Target, thiamine biosynthesis protein ThiS from Alteromonas: MPMSHINISLNGEQANCAPNTSVLAFLTAQGVIQDISQDGTAVAKNGSILAKPLWGDSHLQHNDKLDVFTLVAGG

Starting antibody Fv: VH: QVQLQQSGPRLVRPSQTLSLTCAISGDSVSSSGSSWSWIRQSPSRGLEWLGRTLYLRRWFNYYAVSVKSRITVNPDTSRNQFTLQLNSVTPEDTALYYCARSGFLDDEFGTFDYWGQGTLVTVSS VL: QSALTQPASVSGSPGQSITISCTGTSSDVERLYLVSWYQQHPDKAPKVLLYDVSKRPSGVSSRFSGSKSGNTASLTISGLQAEDQADYHCSSVTEDESVVFGGGTKLTVL

Modelled complex:
Amino acid sequence: MPMSHINISLNGEQANCAPNTSVLAFLTAQGVIQDISQDGTAVAKNGSILAKPLWGDSHLQHNDKLDVFTLVAGG
Amino acid sequence: QVQLQQSGPRLVRPSQTLSLTCAISGDSVSSSGSSWSWIRQSPSRGLEWLGRTLYLRRWFNYYAVSVKSRITVNPDTSRNQFTLQLNSVTPEDTALYYCARSGFLDDEFGTFDYWGQGTLVTVSS
Amino acid sequence: QSALTQPASVSGSPGQSITISCTGTSSDVERLYLVSWYQQHPDKAPKVLLYDVSKRPSGVSSRFSGSKSGNTASLTISGLQAEDQADYHCSSVTEDESVVFGGGTKLTVL
């Protein structure tokens, strides 16, 4: 298996990244977030909410599904 | 003040389904930033998180591996409550069951700040 | 069995400080995320004392403090009072978004 990329989905759209890319690194590279300090964004990986402190330690696998939600300030 | 009030049967026979209800006041089961969990406590296993439901534009449910084949946590927005269904119980499911609220954003994830009063459920023939 | 190890019991005298440890012991808790501490008096639900290792909710005394070093989190109770006699539980979020609890520590105030 080539180790140059894996395929994932982001909000239902096909995307790819290098093996062992963290969720944080991927979302930053895609321009979805500027850095981990960004508030108002929630991330789900494979149908479960991924807590923000784990974004940098959660690594993407082939066929992972990411959904990113922008939260309107509710308080 | 947020309050969680539990109800449900206290005796369940083996192989049946354990069903408990947690009614919420002072918050909404679909509120942004809150998640709703079931946690049980037994002398042999201590506190065990079982699963949660939360609303973020849609419902997300997540369950502990140890019970995921048997558990369902269901929100009910019309009654502002959520339920536990645990199928195929055995005496090993005997425990004090709690519902609890947790945040799901940022540093509040997995922190249970309000708890129900507890329901001791005995699984016995 | 608990993925987080706590001592079964600790004791102290009024006015002293005590520390309760919480150590990850399985692959699911190789790193401790979002550690919380709970106090539980007999026949009562747990009450959160600390979250995210060291943060205190409103209304929790500054006598309760927390820290983490490596794979061990610690709860320190200073100025020990008779009312502190209770069970204490730690929790951590796992990398797969589950929550795990320690086995609990019974604190006796002598």
């Amino acid at each position: 298996m080539p180790m140059s990329h894996i395929n994932i989905s982001l909000n239902g759209e096909q995307a790819n990244c290098a093996p062992n890319t963290s969720v944080l690194a991927f979302l930053t590279a895609q321009g979805v977030i500027q850095d981990i300090s960004q508030d108002g964004t929630a991330v789900a990986k494979n149908g479960s909410i991924l807590a923000k402190p784990l974004w940098g330690d959660s690594h993407l696998q082939h066929n992972d599904k990411l959904d990113v939600f922008t939260l309107v300030a509710g308080g | 003040q947020v309050q969680l009030q539990q109800s449900g049967p206290r005796l369940v026979r083996p192989s049946q389904t354990l069903s408990l209800t947690c009614a919420i006041s002072g918050d909404s089961v679909s509120s942004s930033g809150s998640s709703w969990s079931w946690i049980r406590q037994s002398p042999s296993r201590g506190l065990e998180w079982l699963g949660r439901t939360l609303y973020l534009r849609r419902w997300f449910n997540y369950y502990a591996v140890s019970v995921k084949s048997r558990i369902t946590v269901n929100p009910d927005t019309s009654r502002n409550q959520f339920t536990l269904q645990l199928n195929s119980v055995t005496p090993e499911d005997t425990a004090l069951y709690y519902c609890a609220r947790s945040g799901f954003l940022d540093d509040e994830f997995g922190t249970f700040d309000y708890w129900g009063q507890g329901t001791l459920v005995t699984v016995s023939s | 069995q608990s993925a987080l190890t706590q001592p079964a019991s600790v004791s102290g005298s009024p006015g002293q400080s005590i520390t309760i440890s919480c150590t990850g012991t399985s692959s699911d808790v190789e790193r401790l995320y979002l550690v919380s501490w709970y106090q539980q008096h007999p026949d009562k639900a747990p009450k959160v004392l600390l979250y995210d290792v060291s943060k205190r909710p409103s209304g929790v005394s500054s006598r309760f403090s927390g820290s983490k070093s490596g794979n061990t989190a610690s709860l320190t109770i200073s100025g020990l009072q008779a009312e502190d006699q209770a069970d204490y539980h730690c929790s951590s979020v796992t990398e797969d978004e589950s929550v795990v609890f320690g086995g609990g520590t019974k604190l006796t105030v002598l």

The site centred on a hydrophobic ThiS surface formed by Ala44, Ile49, Phe69 and Leu71, which CDR-H2 covered. The light chain met the neighbouring stretch from Ile49 to Asp57, including a short helix. Antibody residues are prefixed H: or L: and numbered sequentially along each chain, while unprefixed residues belong to ThiS. All structures and binding effects came from computed models, not measurements. Each design was compared with the template, the best sequence up to that point.

With L:Glu95Gln and L:Glu97Leu together in CDR-L3, predicted affinity fell sharply. L:Glu95 had only grazed Leu54, whereas L:Glu97 had rested against Ile49 and Leu50 and hydrogen-bonded to the Ala51 backbone. Leucine's side chain cannot make that bond, but no reliable pose emerged to show what had changed.

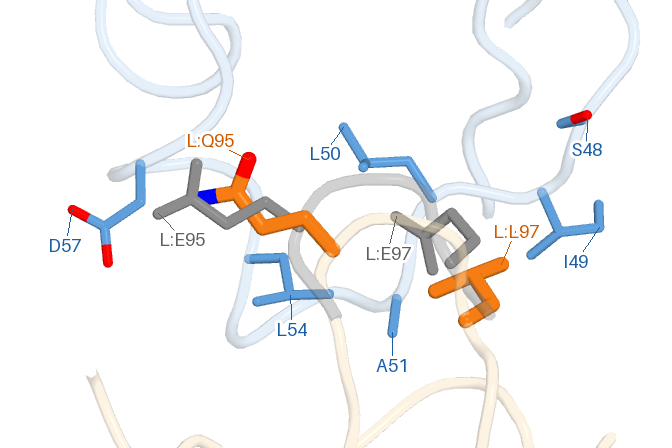
L:Glu95Gln and L:Glu97Leu near Ile49, Leu50, Ala51 and Leu54, with old side chains gray, new ones orange and target residues blue. Dashes in these pictures mark polar contacts in a single prediction; the text follows the consensus of the predictions, so the two can differ.

Pairing H:Leu56Phe with L:Glu97Pro was predicted to be highly deleterious. H:Leu56, in CDR-H2, had lain against Phe69 and Leu71. Phenylalanine adds bulk there, and proline both removes the glutamate's polar group and constrains CDR-L3. The complex could not be modelled with confidence, and either mutation may have contributed.

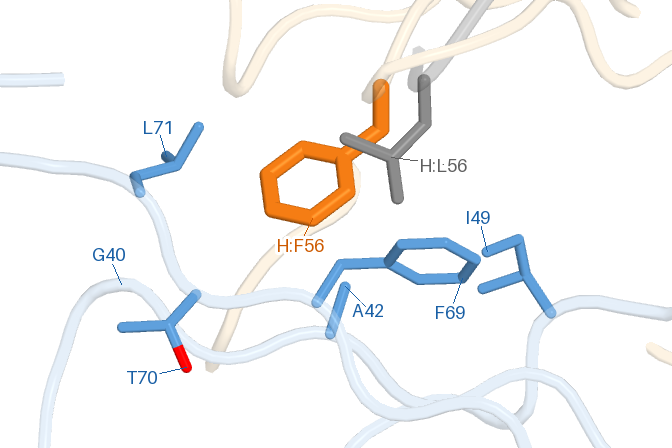
H:Leu56Phe beside Phe69 and Leu71.

The design combining H:Asp107Ala and L:Glu97Leu was predicted to bind far worse. H:Asp107, in CDR-H3, had made no stable target contact, so the glutamate was the more obvious loss. The pose was uncertain, however, and the two effects could not be separated.

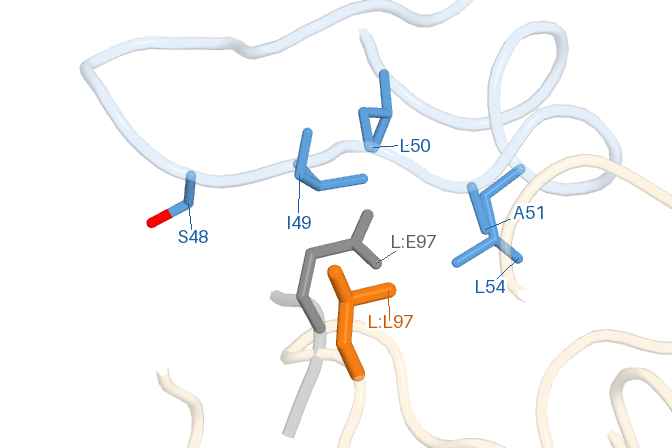
L:Glu97Leu beside Ser48, Ile49, Leu50 and Ala51.

H:Asp106Arg in CDR-H3 lowered predicted affinity. The aspartate had formed a salt bridge with Lys52 while lying close to the negative Asp39. Arginine reversed this arrangement, pairing with Asp39 but approaching the positive Lys52. It apparently traded one repulsion for another on less favorable terms.

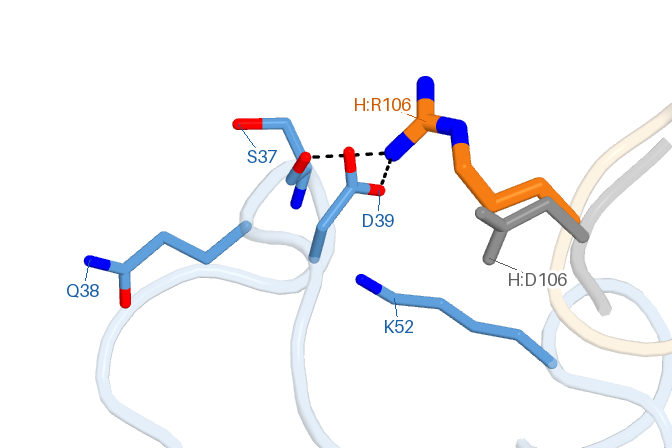
H:Asp106Arg with Asp39 and Lys52.

H:Leu54Gly in CDR-H2 was predicted to be neutral, and the template kept its leucine. That side chain had touched Ile49, while glycine made no lasting contact, suggesting that this packing contributed little overall.

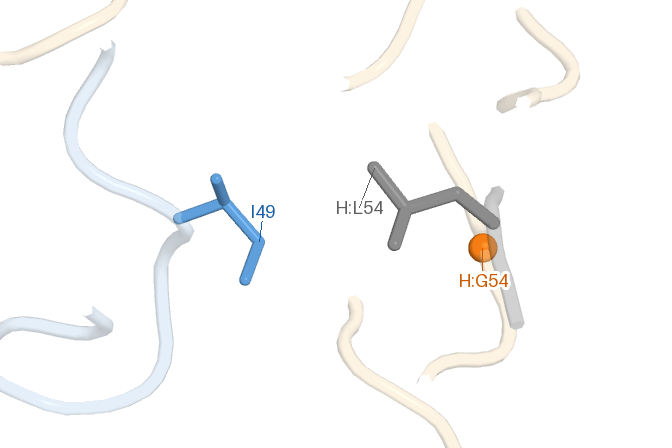
H:Leu54Gly next to Ile49.

At the same position, H:Leu54Val was predicted to be damaging. Valine still reached Ile49, although L:Tyr33 in CDR-L1 lost its packing against Asp57. Since glycine had been tolerated, smaller size was an unlikely cause. Valine's branching next to the backbone may have suited the loop poorly.

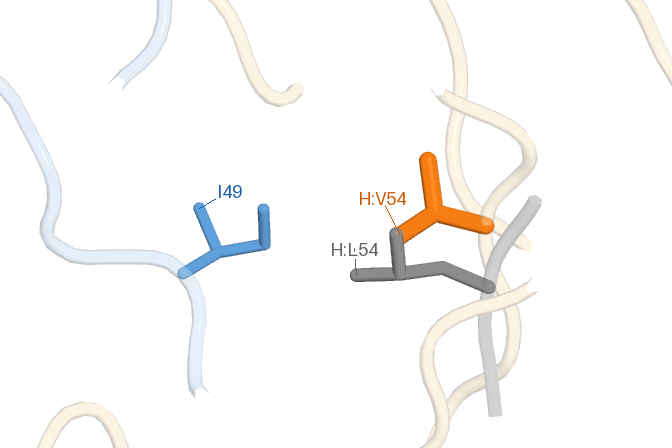
H:Leu54Val next to Ile49.

H:Leu56Tyr caused a large fall in predicted affinity. Leucine had fitted against Phe69 and Leu71, but the tyrosine variant gave no dependable pose. A bulkier, more rigid side chain may have been hard to accommodate there.

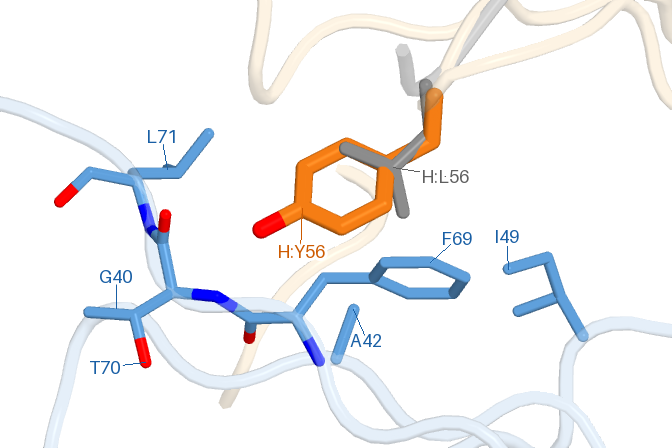
H:Leu56Tyr among Ala42, Phe69 and Leu71.

H:Phe109Ser in CDR-H3 was predicted to be beneficial, and this design became the template. Phenylalanine had leaned on Ala51, which serine only brushed. H:Leu105 gained a backbone-to-backbone hydrogen bond with Lys52, and L:Glu97 gained contact with Ser48. Meanwhile H:Asp106 lost both its Lys52 salt bridge and its unfavorable approach to Asp39, and L:Tyr33 lost its hydrogen bond to Asp57. Removing the ring plausibly let CDR-H3 settle against the target's backbone.

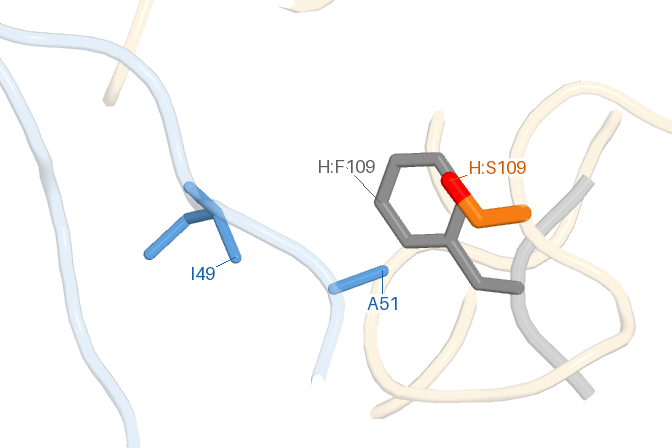
H:Phe109Ser near Ile49 and Ala51.

On this template, L:Glu97Leu alone was predicted to bind worse. Glutamate had sat against Ser48 and Leu50, whereas leucine hardly reached Ile49. H:Arg52 lost its hydrogen bond to Ser48, H:Leu54 left Ile49 and H:Phe60 left Phe69. New contacts, including a hydrogen bond from H:Tyr62 to the Ile49 backbone and a salt bridge from L:Glu95 to Lys45, evidently did not compensate. L:Glu97 thus seemed to help position the whole Fv.

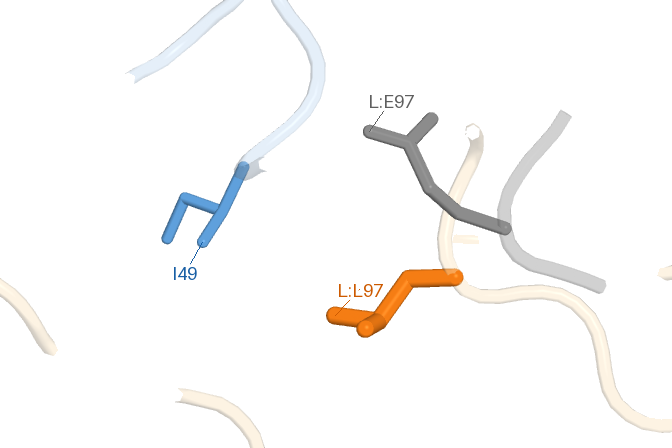
L:Glu97Leu near Ile49, with the old binder superimposed on the new pose.

The CDR-H3 pair H:Leu105Phe and H:Asp106Ser was predicted to be strongly damaging. Phenylalanine kept the backbone bond to Lys52 and added packing against Ala42 and Leu71. Serine, like the aspartate, only skimmed Ala51 and Pro53. These contacts did not explain the loss.

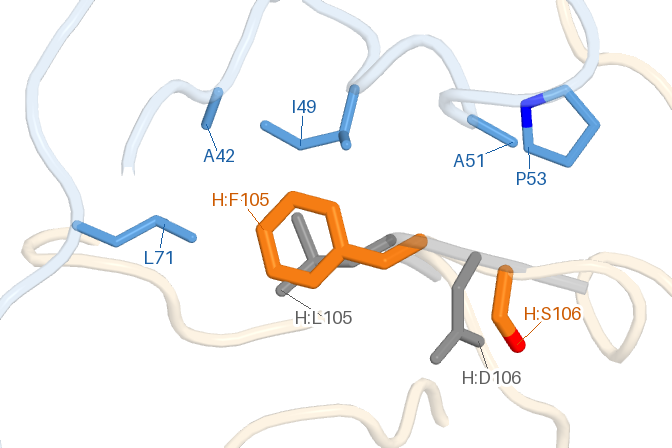
H:Leu105Phe and H:Asp106Ser with Ala42, Ala51, Pro53 and Leu71.

With H:Asp107Ser and L:Glu95Leu, predicted affinity rose, and both entered the template. H:107 stayed at the fringe of Pro53. L:Glu95 had been only marginally near Lys45, Asp57 and Ser58, but leucine nestled against Leu54, Asp57 and Ser58, and L:Tyr33 regained its hydrogen bond to Asp57. Replacing a negative charge near Asp57 with nonpolar packing was a plausible benefit, although neither mutation was tested alone.

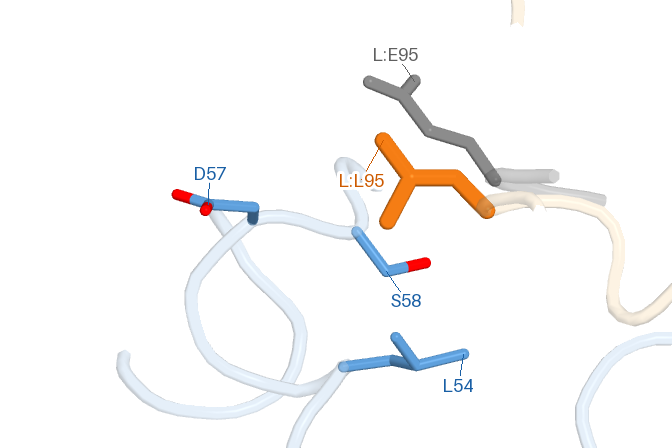
L:Glu95Leu with Leu54, Asp57 and Ser58.

The reversion H:Ser109Phe, together with L:Glu97Leu, reduced predicted affinity steeply. It returned a large ring to the position near Ala51 and removed the glutamate lying along Ser48, Ile49 and Leu50. No trustworthy pose resulted, but the direction agreed with the earlier single mutations at both positions.

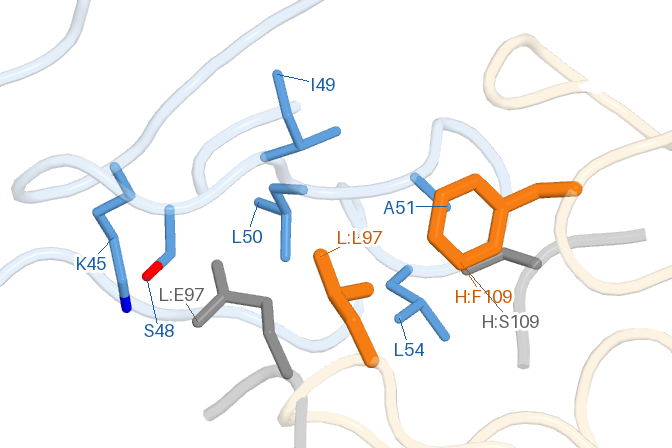
H:Ser109Phe and L:Glu97Leu around Ser48, Ile49, Leu50 and Ala51.

A design carrying L:Leu95Gln and L:Glu97Leu was predicted to bind much worse. Glutamine gave up the packing against Leu54, Asp57 and Ser58, while L:Leu97 retained Ser48 and Leu50 but lost Ile49. Loosening both CDR-L3 contacts appeared to outweigh new packing of H:Leu56 against Phe69 and L:Leu34 against Leu54.

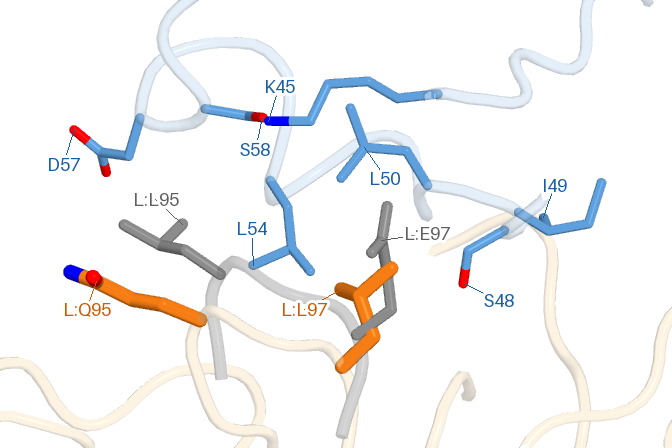
L:Leu95Gln and L:Glu97Leu with Ser48, Ile49, Leu50, Leu54, Asp57 and Ser58.

H:Leu56Tyr plus H:Arg57Asn was predicted to be severely deleterious. Tyrosine touched Ala42, Phe69 and Leu71, where the template's leucine had reached only Leu71. Arginine had lain against Phe69 and hydrogen-bonded to the Thr70 backbone, and the shorter asparagine kept only glancing contacts. Losing that bond may have mattered, but tyrosine alone had already been very damaging in the starting design.

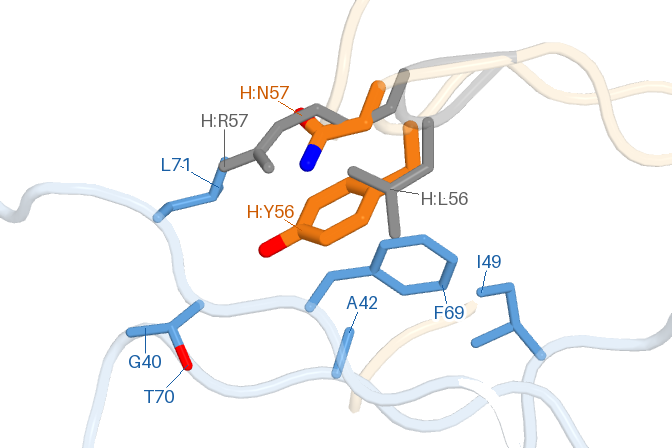
H:Leu56Tyr and H:Arg57Asn by Ala42, Phe69, Thr70 and Leu71.

When H:Leu105Val was combined with L:Leu95Phe, predicted affinity fell a long way. Valine preserved the Lys52 backbone bond and the Leu71 contact. Phenylalanine kept Asp57 but lost Leu54 and Ser58, while H:Leu56 picked up Phe69 and L:Leu34 picked up Leu54. The ring may have fitted less well than leucine, though a cost from valine could not be excluded.

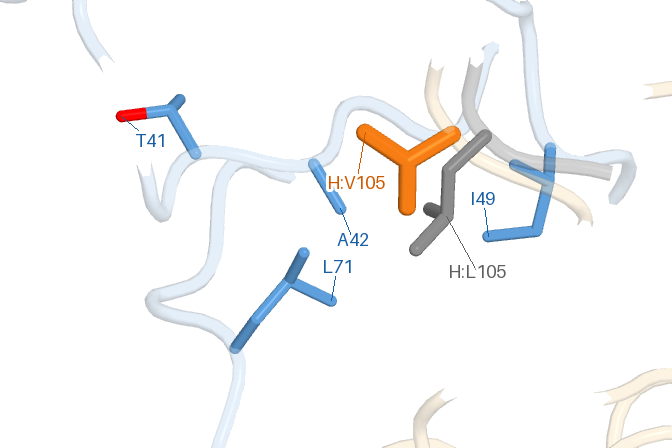
H:Leu105Val near Ala42, Ile49 and Leu71.

H:Phe60Arg in CDR-H2 was predicted to be very damaging. Phenylalanine had covered Ala44, Gly47, Ile49 and Phe69, and the arginine variant could not be placed reliably. This nonpolar patch probably offered nothing to offset burying a charge.

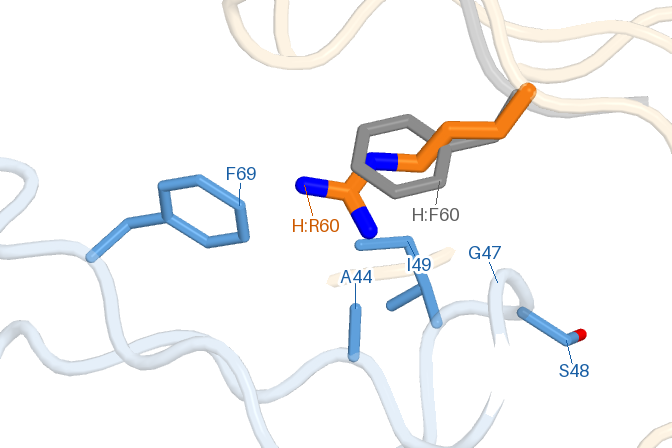
H:Phe60Arg with Ala44, Gly47, Ile49 and Phe69, the variant superimposed on the earlier design's pose.

The best design overall carried H:Asp107Ser, H:Phe109Ser and L:Glu95Leu. It was predicted to bind far better than the start, and its interface was modelled with moderate confidence.

Final Fv: VH: QVQLQQSGPRLVRPSQTLSLTCAISGDSVSSSGSSWSWIRQSPSRGLEWLGRTLYLRRWFNYYAVSVKSRITVNPDTSRNQFTLQLNSVTPEDTALYYCARSGFLDSESGTFDYWGQGTLVTVSS VL: QSALTQPASVSGSPGQSITISCTGTSSDVERLYLVSWYQQHPDKAPKVLLYDVSKRPSGVSSRFSGSKSGNTASLTISGLQAEDQADYHCSSVTLDESVVFGGGTKLTVL

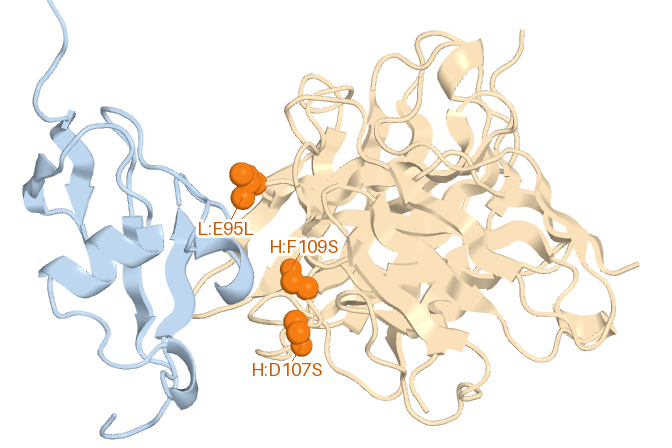
The whole final complex, with ThiS pale blue, the Fv pale orange and side chains that differ from the start as orange spheres.

Taken together, the predictions favored covering the hydrophobic face of ThiS with an aromatic ring at H:60 and leucines at H:56 and H:105. Around these, the best design kept H:Arg57 bonded to the Thr70 backbone, with the untested H:Arg58 and L:Arg31 pairing with Asp67 and Asp57. In CDR-H3 the models preferred a small serine at H:109, accompanied by a backbone bond from H:105 to Lys52. In CDR-L3 they preferred glutamate at L:97 along Ser48 to Leu50, and leucine at L:95 against Leu54, the latter introduced together with serine at H:107. They disfavored arginine at H:60 or H:106, valine at H:54, tyrosine at H:56 and replacement of L:Glu97. Every design that introduced an aromatic ring had lower predicted affinity, usually alongside a second mutation, even when the ring added contacts.